# Swapping residues in a minibinder against a Saprospira ankyrin

The target is an ankyrin from Saprospira, possibly a single domain of it: MKNYLYLFLFLLSTQFLSAQKEAAFEAVRQGDLAKLQTLLKEDPTLLQAQNARGHNLLILAAYYEQADILAQLIKAGANLDHQDASGNTALMGVCFKGYAQALQQLIEAGATVDQENYNGATALTFAVTFGHEELAKALLDAGANPEHKDQRGMSIRQHAELQGDPKILALLAQYPLTEKDKN

The starting minibinder, 66 residues long: SVVEYIARQIEKYKATDDKELREKLLYLISYYSGVPEKEVVERIKAGKVSLEAIKQMTKNNPITFQ

Predicted structure:
Amino acid sequence: MKNYLYLFLFLLSTQFLSAQKEAAFEAVRQGDLAKLQTLLKEDPTLLQAQNARGHNLLILAAYYEQADILAQLIKAGANLDHQDASGNTALMGVCFKGYAQALQQLIEAGATVDQENYNGATALTFAVTFGHEELAKALLDAGANPEHKDQRGMSIRQHAELQGDPKILALLAQYPLTEKDKN
Amino acid sequence: SVVEYIARQIEKYKATDDKELREKLLYLISYYSGVPEKEVVERIKAGKVSLEAIKQMTKNNPITFQ
């Protein structure tokens, strides 16, 4: 009798915690800042929660361009460098999407600029690949390595050449080669 | 967009005989579409590379955030 009661209460608690996690992720997708704030107040550990793809709330806010939620999660101390199941960070996601304001928020908050995903790509790799000149410039100005090579040995410039946007190629030409490229 | 990027790399793949360039293009097409390289080659050969077909290829790729 006692063991069945404990098992039943345990099963109810796991359903409640799963529902709270799903509600927090849905609030981010919908841009519902007030609901998210209420959920985080009730359970601050949701700040470290992950969905099936390994996203935390910060990454999801970045990907959905939820500027107010992103700012609140940064203020709350979300892990800026959290990597999802593909090794992607919030900074990489905003560069994939082209979200320049979110990029500046993450850089100013101290996100690691040259963090690599599990394919060896960086945020600059994505900004260049998808032709986001403003984001690429902001990353380069923040110290991103324009000579970075992914796991296949492809450099940022090689990705830019395949992209073919003259503005991206011109931007990269403005940043000097490393000192080792001088004899 | 990612769909337009993939489409451009497919056109370059079809236009070149350079083995090294073809390998790089195939890798990128596969990476951003989430479709294995062998299947990418089969789709290109079959002409199943319209913008709508490419959009359908990317649906399940986690790096495209769909």
């Amino acid at each position: 009798m006692k063991n069945y009661l404990y098992l039943f209460l345990f099963l109810l608690s796991t359903q409640f915690l799963s529902a709270q996690k799903e509600a927090a992720f849905e609030a981010v997708r919908q841009g519902d800042l007030a609901k998210l704030q209420t959920l985080l107040k009730e359970d601050p550990t949701l700040l470290q929660a992950q969905n099936a793809r390994g996203h935390n709330l910060l990454i999801l806010a970045a990907y959905y361009e939820q500027a107010d939620i992103l700012a609140q999660l940064i203020k709350a101390g979300a892990n800026l460098d959290h990597q999802d199941a593909s090794g992607n960070t919030a900074l990489m996601g905003v560069c994939f999407k082209g979200y320049a304001q979110a990029l500046q928020q993450l850089i100013e908050a101290g996100a690691t600029v040259d963090q690599e995903n599990y394919n060896g790509a960086t945020a600059l790799t994505f900004a260049v690949t998808f032709g986001h000149e403003e984001l690429a410039k902001a990353l380069l100005d923040a110290g991103a390595n324009p000579e970075h090579k992914d796991q296949r040995g492809m450099s940022i410039r090689q990705h830019a050449e395949l992209q073919g946007d003259p503005k991206i190629l011109a931007l990269l030409a403005q940043y000097p080669l490393t000192e080792k490229d001088k004899n | 967009s990612v769909v337009e990027y993939i489409a451009r790399q497919i056109e370059k793949y079809k236009a070149t005989d350079d083995k090294e360039l073809r390998e790089k293009l195939l890798y990128l097409i596969s990476y951003y579409s989430g479709v294995p390289e062998k299947e990418v080659v089969e789709r290109i050969k079959a002409g199943k590379v319209s913008l709508e077909a490419i959009k359908q290829m990317t649906k399940n790729n986690p790096i495209t955030f769909q």

All structures and outcomes here are computed, not measured, and real binding may differ.

1. What does Glu37→Gln do to the starting design? It is computed to be strongly unfavorable. Glu37, on the binder's third helix, forms a salt bridge with the target's Arg152, and glutamine keeps roughly the shape while dropping the charge. The variant cannot be placed reliably on the target, so blaming the lost charge pair is an inference. The starting design remains the parent sequence, on which the next swap is made.

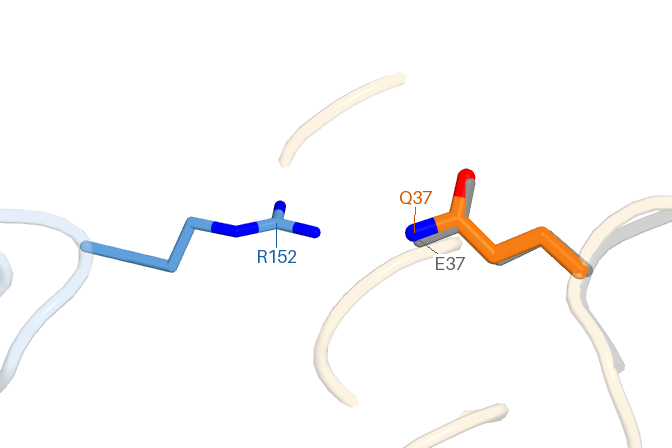
Glu37→Gln overlaid on the earlier design's pose near target Arg152, with the old side chain gray, the new one orange and the target blue. These views use one predicted model apiece and draw its polar contacts as dashes; the text counts only contacts that most of the models share.

2. How does Val2→Leu + Thr64→Asn + Gln66→Glu fare? It comes out ahead in the prediction and becomes the parent sequence. In the binder's tail, Asn64 trades threonine's contact with target Phe96 for hydrogen bonds to target Arg53, His55 and Asp84. Gln66 only grazes the target, whereas Glu66 pairs with its Arg29 and hydrogen-bonds to its Tyr64. Leu2, on the first helix, still rests on target Phe96. The new polar contacts plausibly help, though no swap is tested alone.

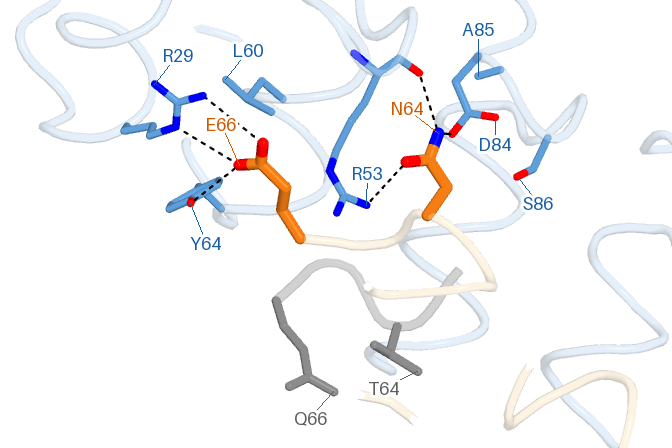
Gln66→Glu and Thr64→Asn among target residues including Arg29, Arg53, Tyr64 and Asp84.

3. What follows from Leu28→Val in the binder's second helix? The variant is superior by the score and is carried forward. Leucine touches target Leu162, while the smaller valine meets both Leu162 and Met154, suggesting a better fit to this nonpolar patch. Some backbone hydrogen bonds in the tail also shift or vanish, so the effect may not be wholly local.

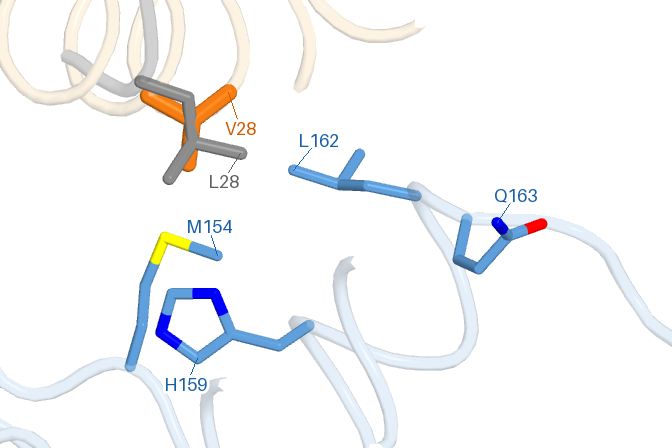
Leu28→Val beside target Met154, His159, Leu162 and Gln163.

4. Does Ile63→Val in the tail make a difference? It is predicted to be neutral, and the parent sequence stays. Isoleucine only brushes target Asn88 and Phe96. Valine settles against target Phe96 and Phe126, and the binder's Pro62 gains backbone hydrogen bonds. The contacts do not explain why this brings no gain.

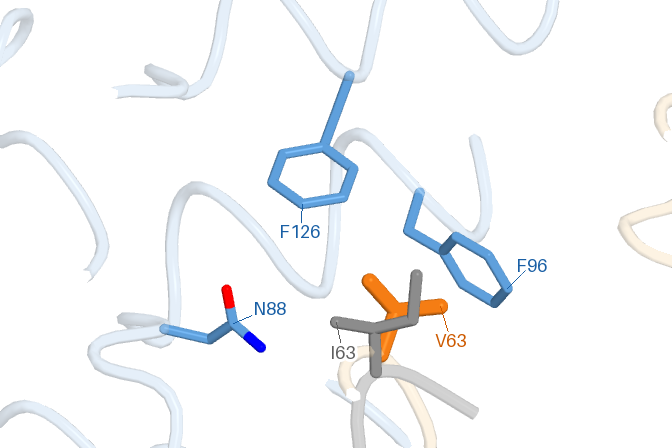
Ile63→Val near target Asn88, Phe96 and Phe126.

5. What about Phe65→Pro? It comes out about level in the prediction and is not kept. Phenylalanine lies against target His55, Tyr63 and Gly93. Proline retains the packing with Tyr63 and makes a backbone hydrogen bond to His55, while nearby tail residues add contacts. These gains, perhaps with proline's stiffer backbone, may offset losing the aromatic ring.

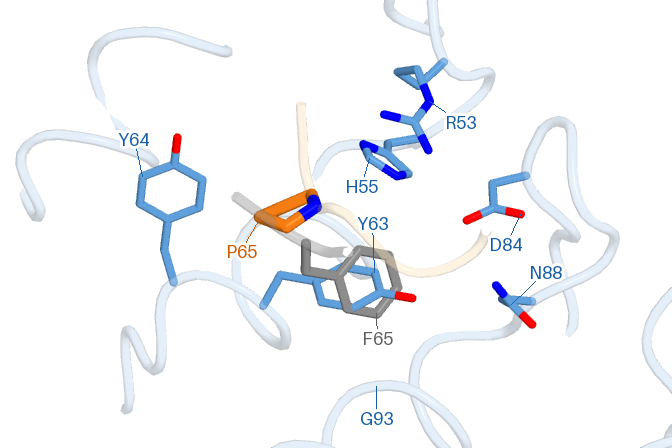
Phe65→Pro with target residues including His55, Tyr63 and Gly93.

6. Where does Tyr31→Thr + Gln56→Glu + Ile63→Val land? It comes out behind in the prediction. Tyr31, on the second helix, hydrogen-bonds to target Asn117 and leans on Asn119, which the short threonine hardly reaches. The binder's Tyr27 also loses its bond to Asn119. Position 56 makes no lasting target contact either way, and Ile63→Val is neutral alone, so losing Tyr31 is the likeliest cause.

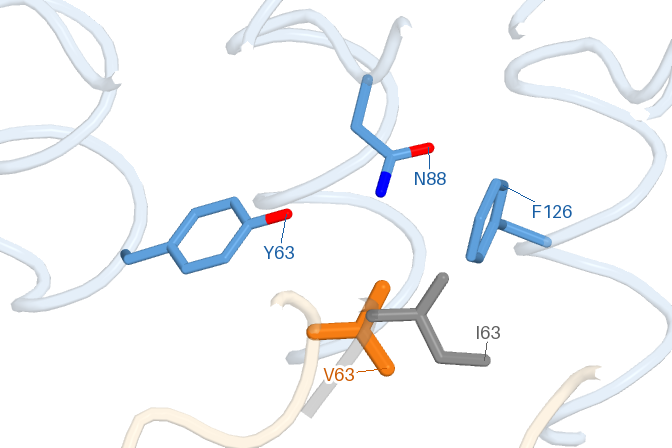
Ile63→Val alongside target Tyr63, Asn88 and Phe126.

7. What happens with Leu2→Val + Val28→Leu + Asn64→Thr? Restoring these starting residues is computed to be highly unfavorable. Position 2 keeps the same partners, but Leu28 loses touch with target Leu162, and Thr64 lacks the backbone hydrogen bond to target Arg53. The result agrees with the earlier preference for Val28, although the loss cannot be divided among the swaps.

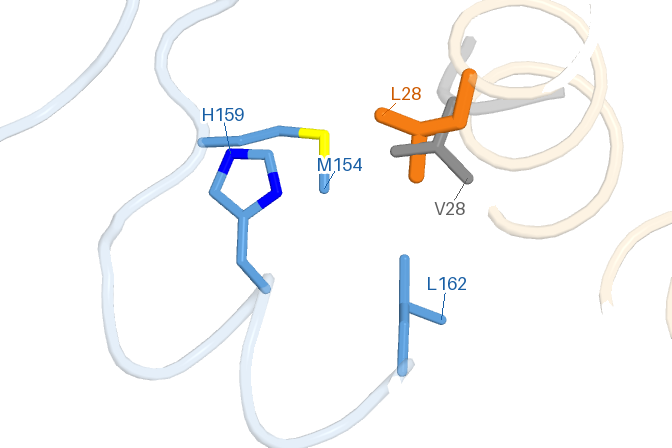
Val28→Leu next to target Met154, His159 and Leu162.

8. How does the binder's last position respond to Glu66→Lys? The variant is far inferior by the score. In this parent's model, Glu66 only skims the target, and lysine makes a backbone hydrogen bond to target Tyr64, so direct contacts do not explain the drop. A positive charge may be unwelcome near target Arg29 and Arg53.

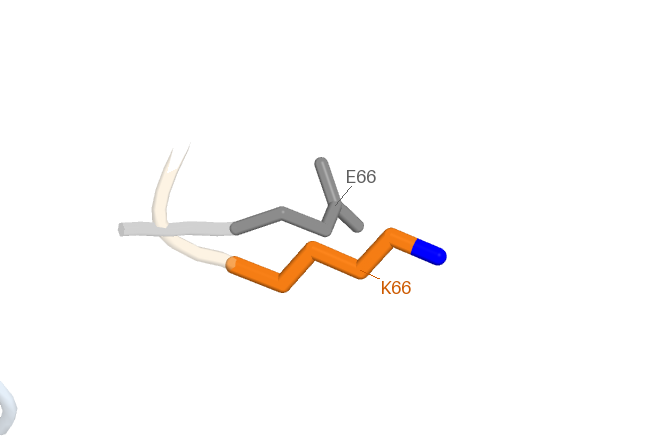
Glu66→Lys, with no target residue near enough to draw.

9. What does Phe65→Met bring? It is predicted to be neutral, so Phe65 stays. The flexible methionine keeps contact with target His55 and Tyr63 and reaches Ile59 and Leu60, while the binder's Ile63 settles onto target Phe96 and Phe126. Position 65 apparently does not require an aromatic ring.

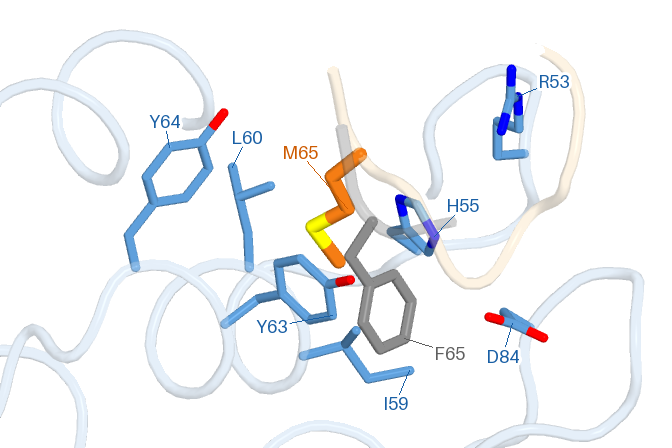
Phe65→Met amid target residues including His55, Ile59, Leu60 and Tyr63.

10. How does Leu2→Phe + Glu37→Leu + Phe65→Trp compare with the parent sequence? It comes out far behind in the prediction. Phe2 meets target Phe96 and Phe130 just as leucine does, and Trp65 spreads onto target Phe96 and Phe126. Leu37, however, gives up the salt bridge to target Arg152, and the binder's Val28 and Tyr32 lose some packing. The missing charge echoes step 1, though the bulkier rings may contribute.

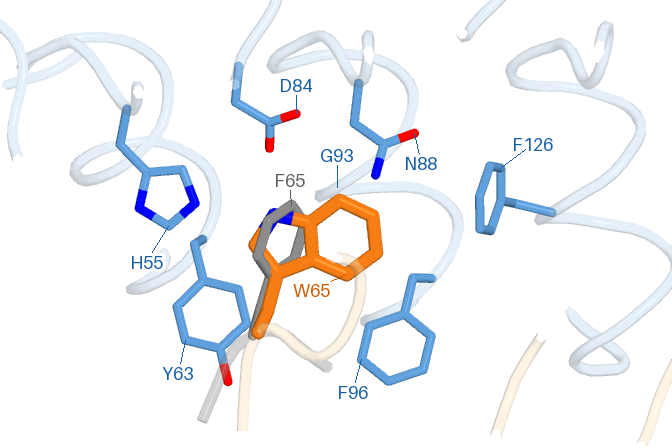
Phe65→Trp with target residues including Tyr63, Asn88, Phe96 and Phe126.

11. What is the effect of Tyr27→Phe in the second helix? It is predicted to be strongly deleterious. Both rings lie against target Asp150, Arg152 and Met154, but only tyrosine hydrogen-bonds to target Asn119 and Asp150. Since the swap removes just the hydroxyl, those bonds are very likely what matters.

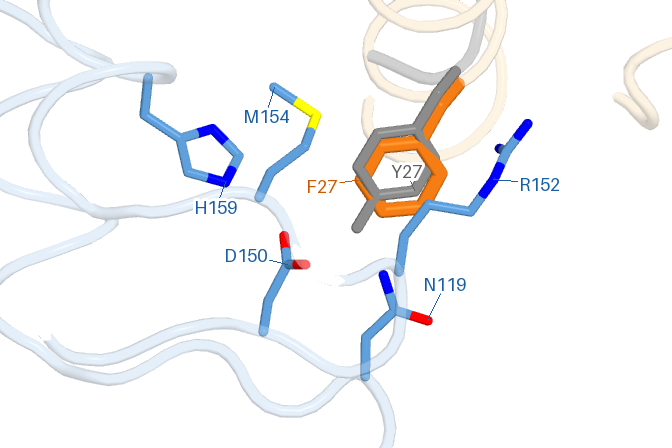
Tyr27→Phe by target Asn119, Asp150, Arg152, Met154 and His159.

12. And Glu37→Tyr? It is computed to be markedly unfavorable. Tyrosine still reaches target Arg152, but with a hydrogen bond in place of the salt bridge. Together with the glutamine result, this suggests that the site needs a negative charge and that polarity alone falls short.

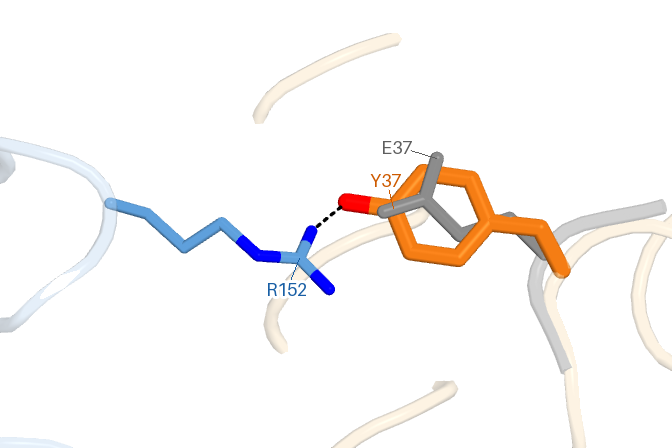
Glu37→Tyr beside target Arg152.

13. What comes of Asn61→Ser + Ile63→Val + Phe65→Pro? The combination is predicted to be beneficial and becomes the parent sequence. Ser61, Pro62 and Pro65 form backbone hydrogen bonds to target Arg53, Asn88 and His55, respectively. Val63 nestles against target Phe96 and Phe126, and Glu66 pairs with target Arg29 again. The swaps at 63 and 65 are each neutral alone, so the gain may come from Ser61 or from the swaps seating the tail together.

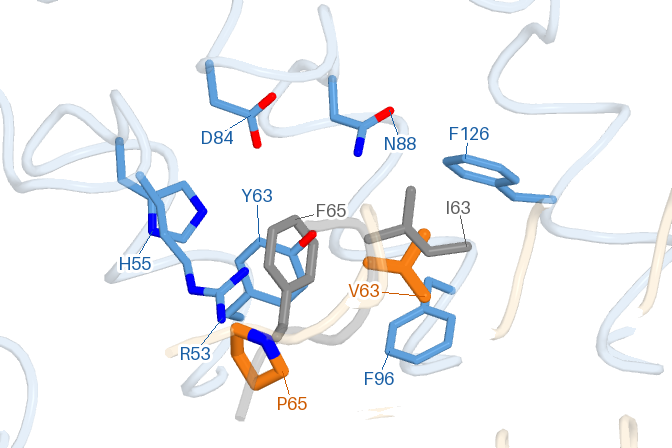
Phe65→Pro and Ile63→Val with target residues including His55, Tyr63, Phe96 and Phe126.

14. How does Gln9→Met + Leu21→Met + Pro62→Leu turn out? It is inferior by the score. Met9 gains packing with target Leu162, which position 21 still only grazes, and Leu62 adds contact with target Ser86. Meanwhile the binder's Lys12 and Lys59 lose their hydrogen bonds to target Leu162 and Arg53. Those losses, or a looser tail without the proline, may outweigh the added packing.

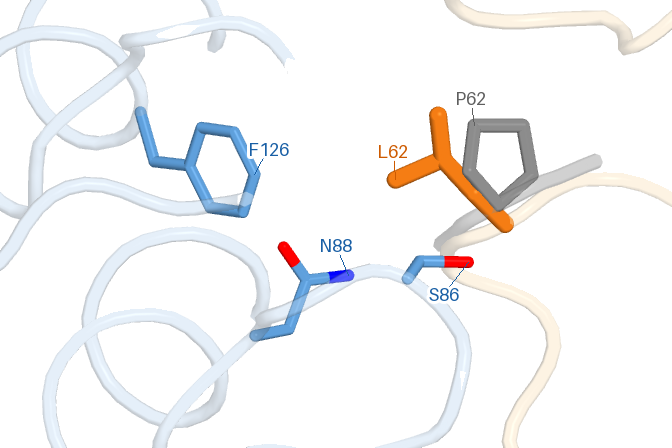
Pro62→Leu near target Ser86, Asn88 and Phe126.

15. What results from Lys12→Thr + Tyr27→Glu + Tyr31→Val? The set is predicted to be severely deleterious. Each swap removes hydrogen bonding to the target: position 12 to the Leu162 backbone, 27 to Asn119 and Asp150, and 31 to Asn117. Glu27 does form a salt bridge with target Arg152, but it also sits close to the negative Asp150, where repulsion probably offsets that gain.

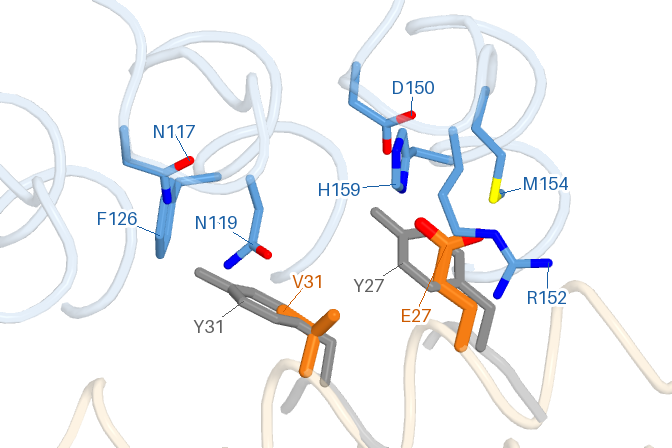
Tyr27→Glu and Tyr31→Val among target residues including Asn117, Asn119, Asp150 and Arg152.

16. Where does Lys12→Leu + Lys24→Leu + Glu66→Asp leave the design? It comes out behind in the prediction. Leucine at 12 cannot supply lysine's hydrogen bond to target Leu162, while Leu24 preserves the contact with target Met154. The shorter Asp66 still bonds to target Tyr64 but misses Arg29, and the binder's Glu37 separates from target Arg152. Any of these losses could contribute.

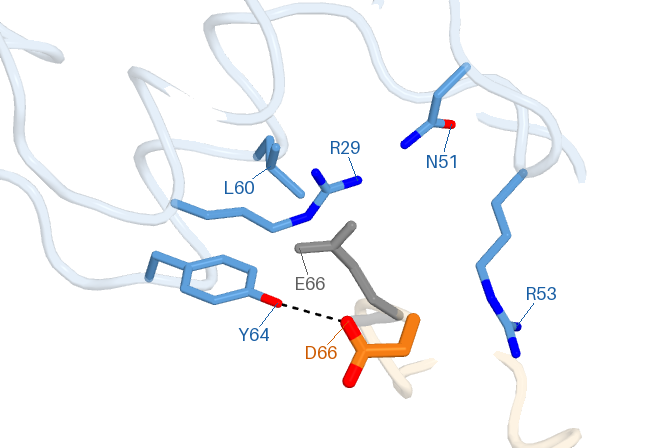
Glu66→Asp with target Arg29, Asn51, Arg53, Leu60 and Tyr64.

17. What does Arg8→Gln + Gln9→Ala + Tyr27→Asp do? It is computed to be very unfavorable. The first-helix swaps remove only faint contacts. Asp27 pairs with target Arg152 but gives up tyrosine's hydrogen bonds and its packing against target Asp150 and Met154, and Glu66 loses its bridge to target Arg29. Again, a new charge pair seems a poor substitute for this tyrosine.

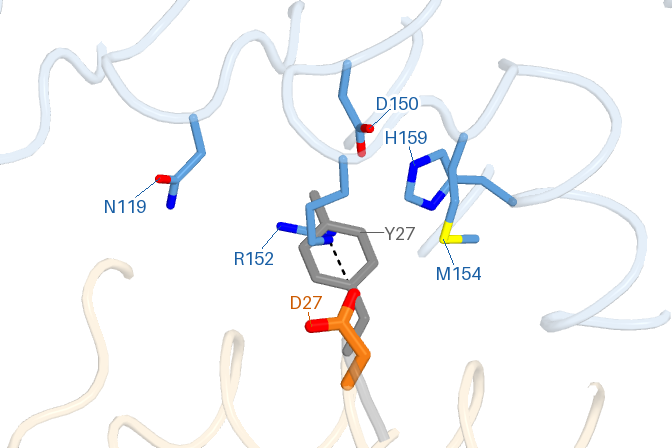
Tyr27→Asp beside target Asn119, Asp150, Arg152, Met154 and His159.

18. How does Pro62→Ile fare on its own? It is inferior by the score, and the parent sequence stands. Like leucine, isoleucine keeps the backbone hydrogen bond to target Asn88 and adds contact with target Ser86, so the contacts do not account for the decline. Proline's restricted backbone may help hold the tail in shape.

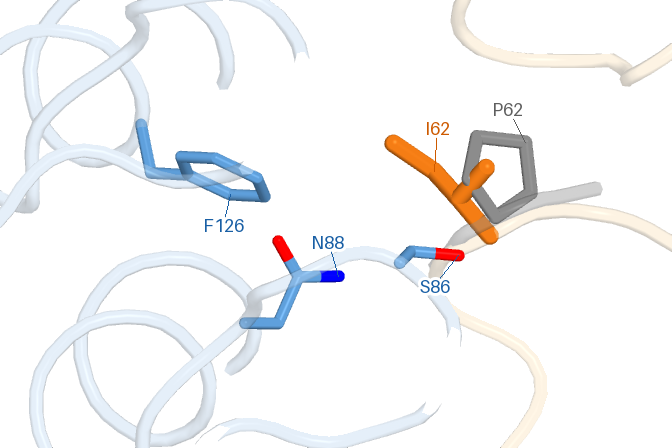
Pro62→Ile next to target Ser86, Asn88 and Phe126.

Which design is best overall? It is the one from step 13, which comes out far ahead of the start in the prediction and has a confidently modelled interface. It carries Val2→Leu + Leu28→Val + Asn61→Ser + Ile63→Val + Thr64→Asn + Phe65→Pro + Gln66→Glu.

Its sequence: SLVEYIARQIEKYKATDDKELREKLLYVISYYSGVPEKEVVERIKAGKVSLEAIKQMTKNSPVNPE

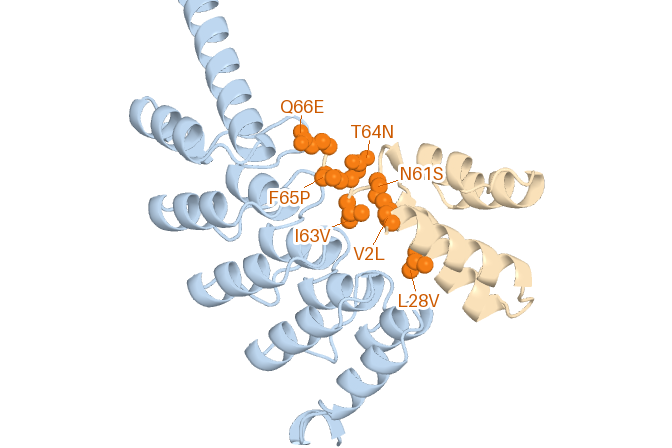
The final complex, with the target pale blue, the binder pale orange and side chains that differ from the start as orange spheres.

What does this target want from a binder? Most clearly, the predictions favor tyrosine at binder position 27, bonding to target Asn119 and Asp150, and glutamate at 37, facing target Arg152. They prefer valine to leucine at 28, against target Met154 and Leu162. They also appear to favor the hydrogen bonds of the binder's Tyr31 and Lys12, though that evidence comes from combined swaps. The binder's Leu2, Tyr5, Tyr32 and Val63 cover the target's aromatic patch of Phe96, Phe126 and Phe130.

In the tail, the predictions favor backbone hydrogen bonds to the target, proline at 62 and a glutamate at 66 that reaches target Arg29. Positions 63 and 65 accept more than one nonpolar side chain, with Val63 and Pro65 doing best alongside Ser61. The predictions argue against removing the hydroxyl at 27 or placing an acid there, neutralizing 37, putting lysine at 66, and trading Pro62 for extra nonpolar contact.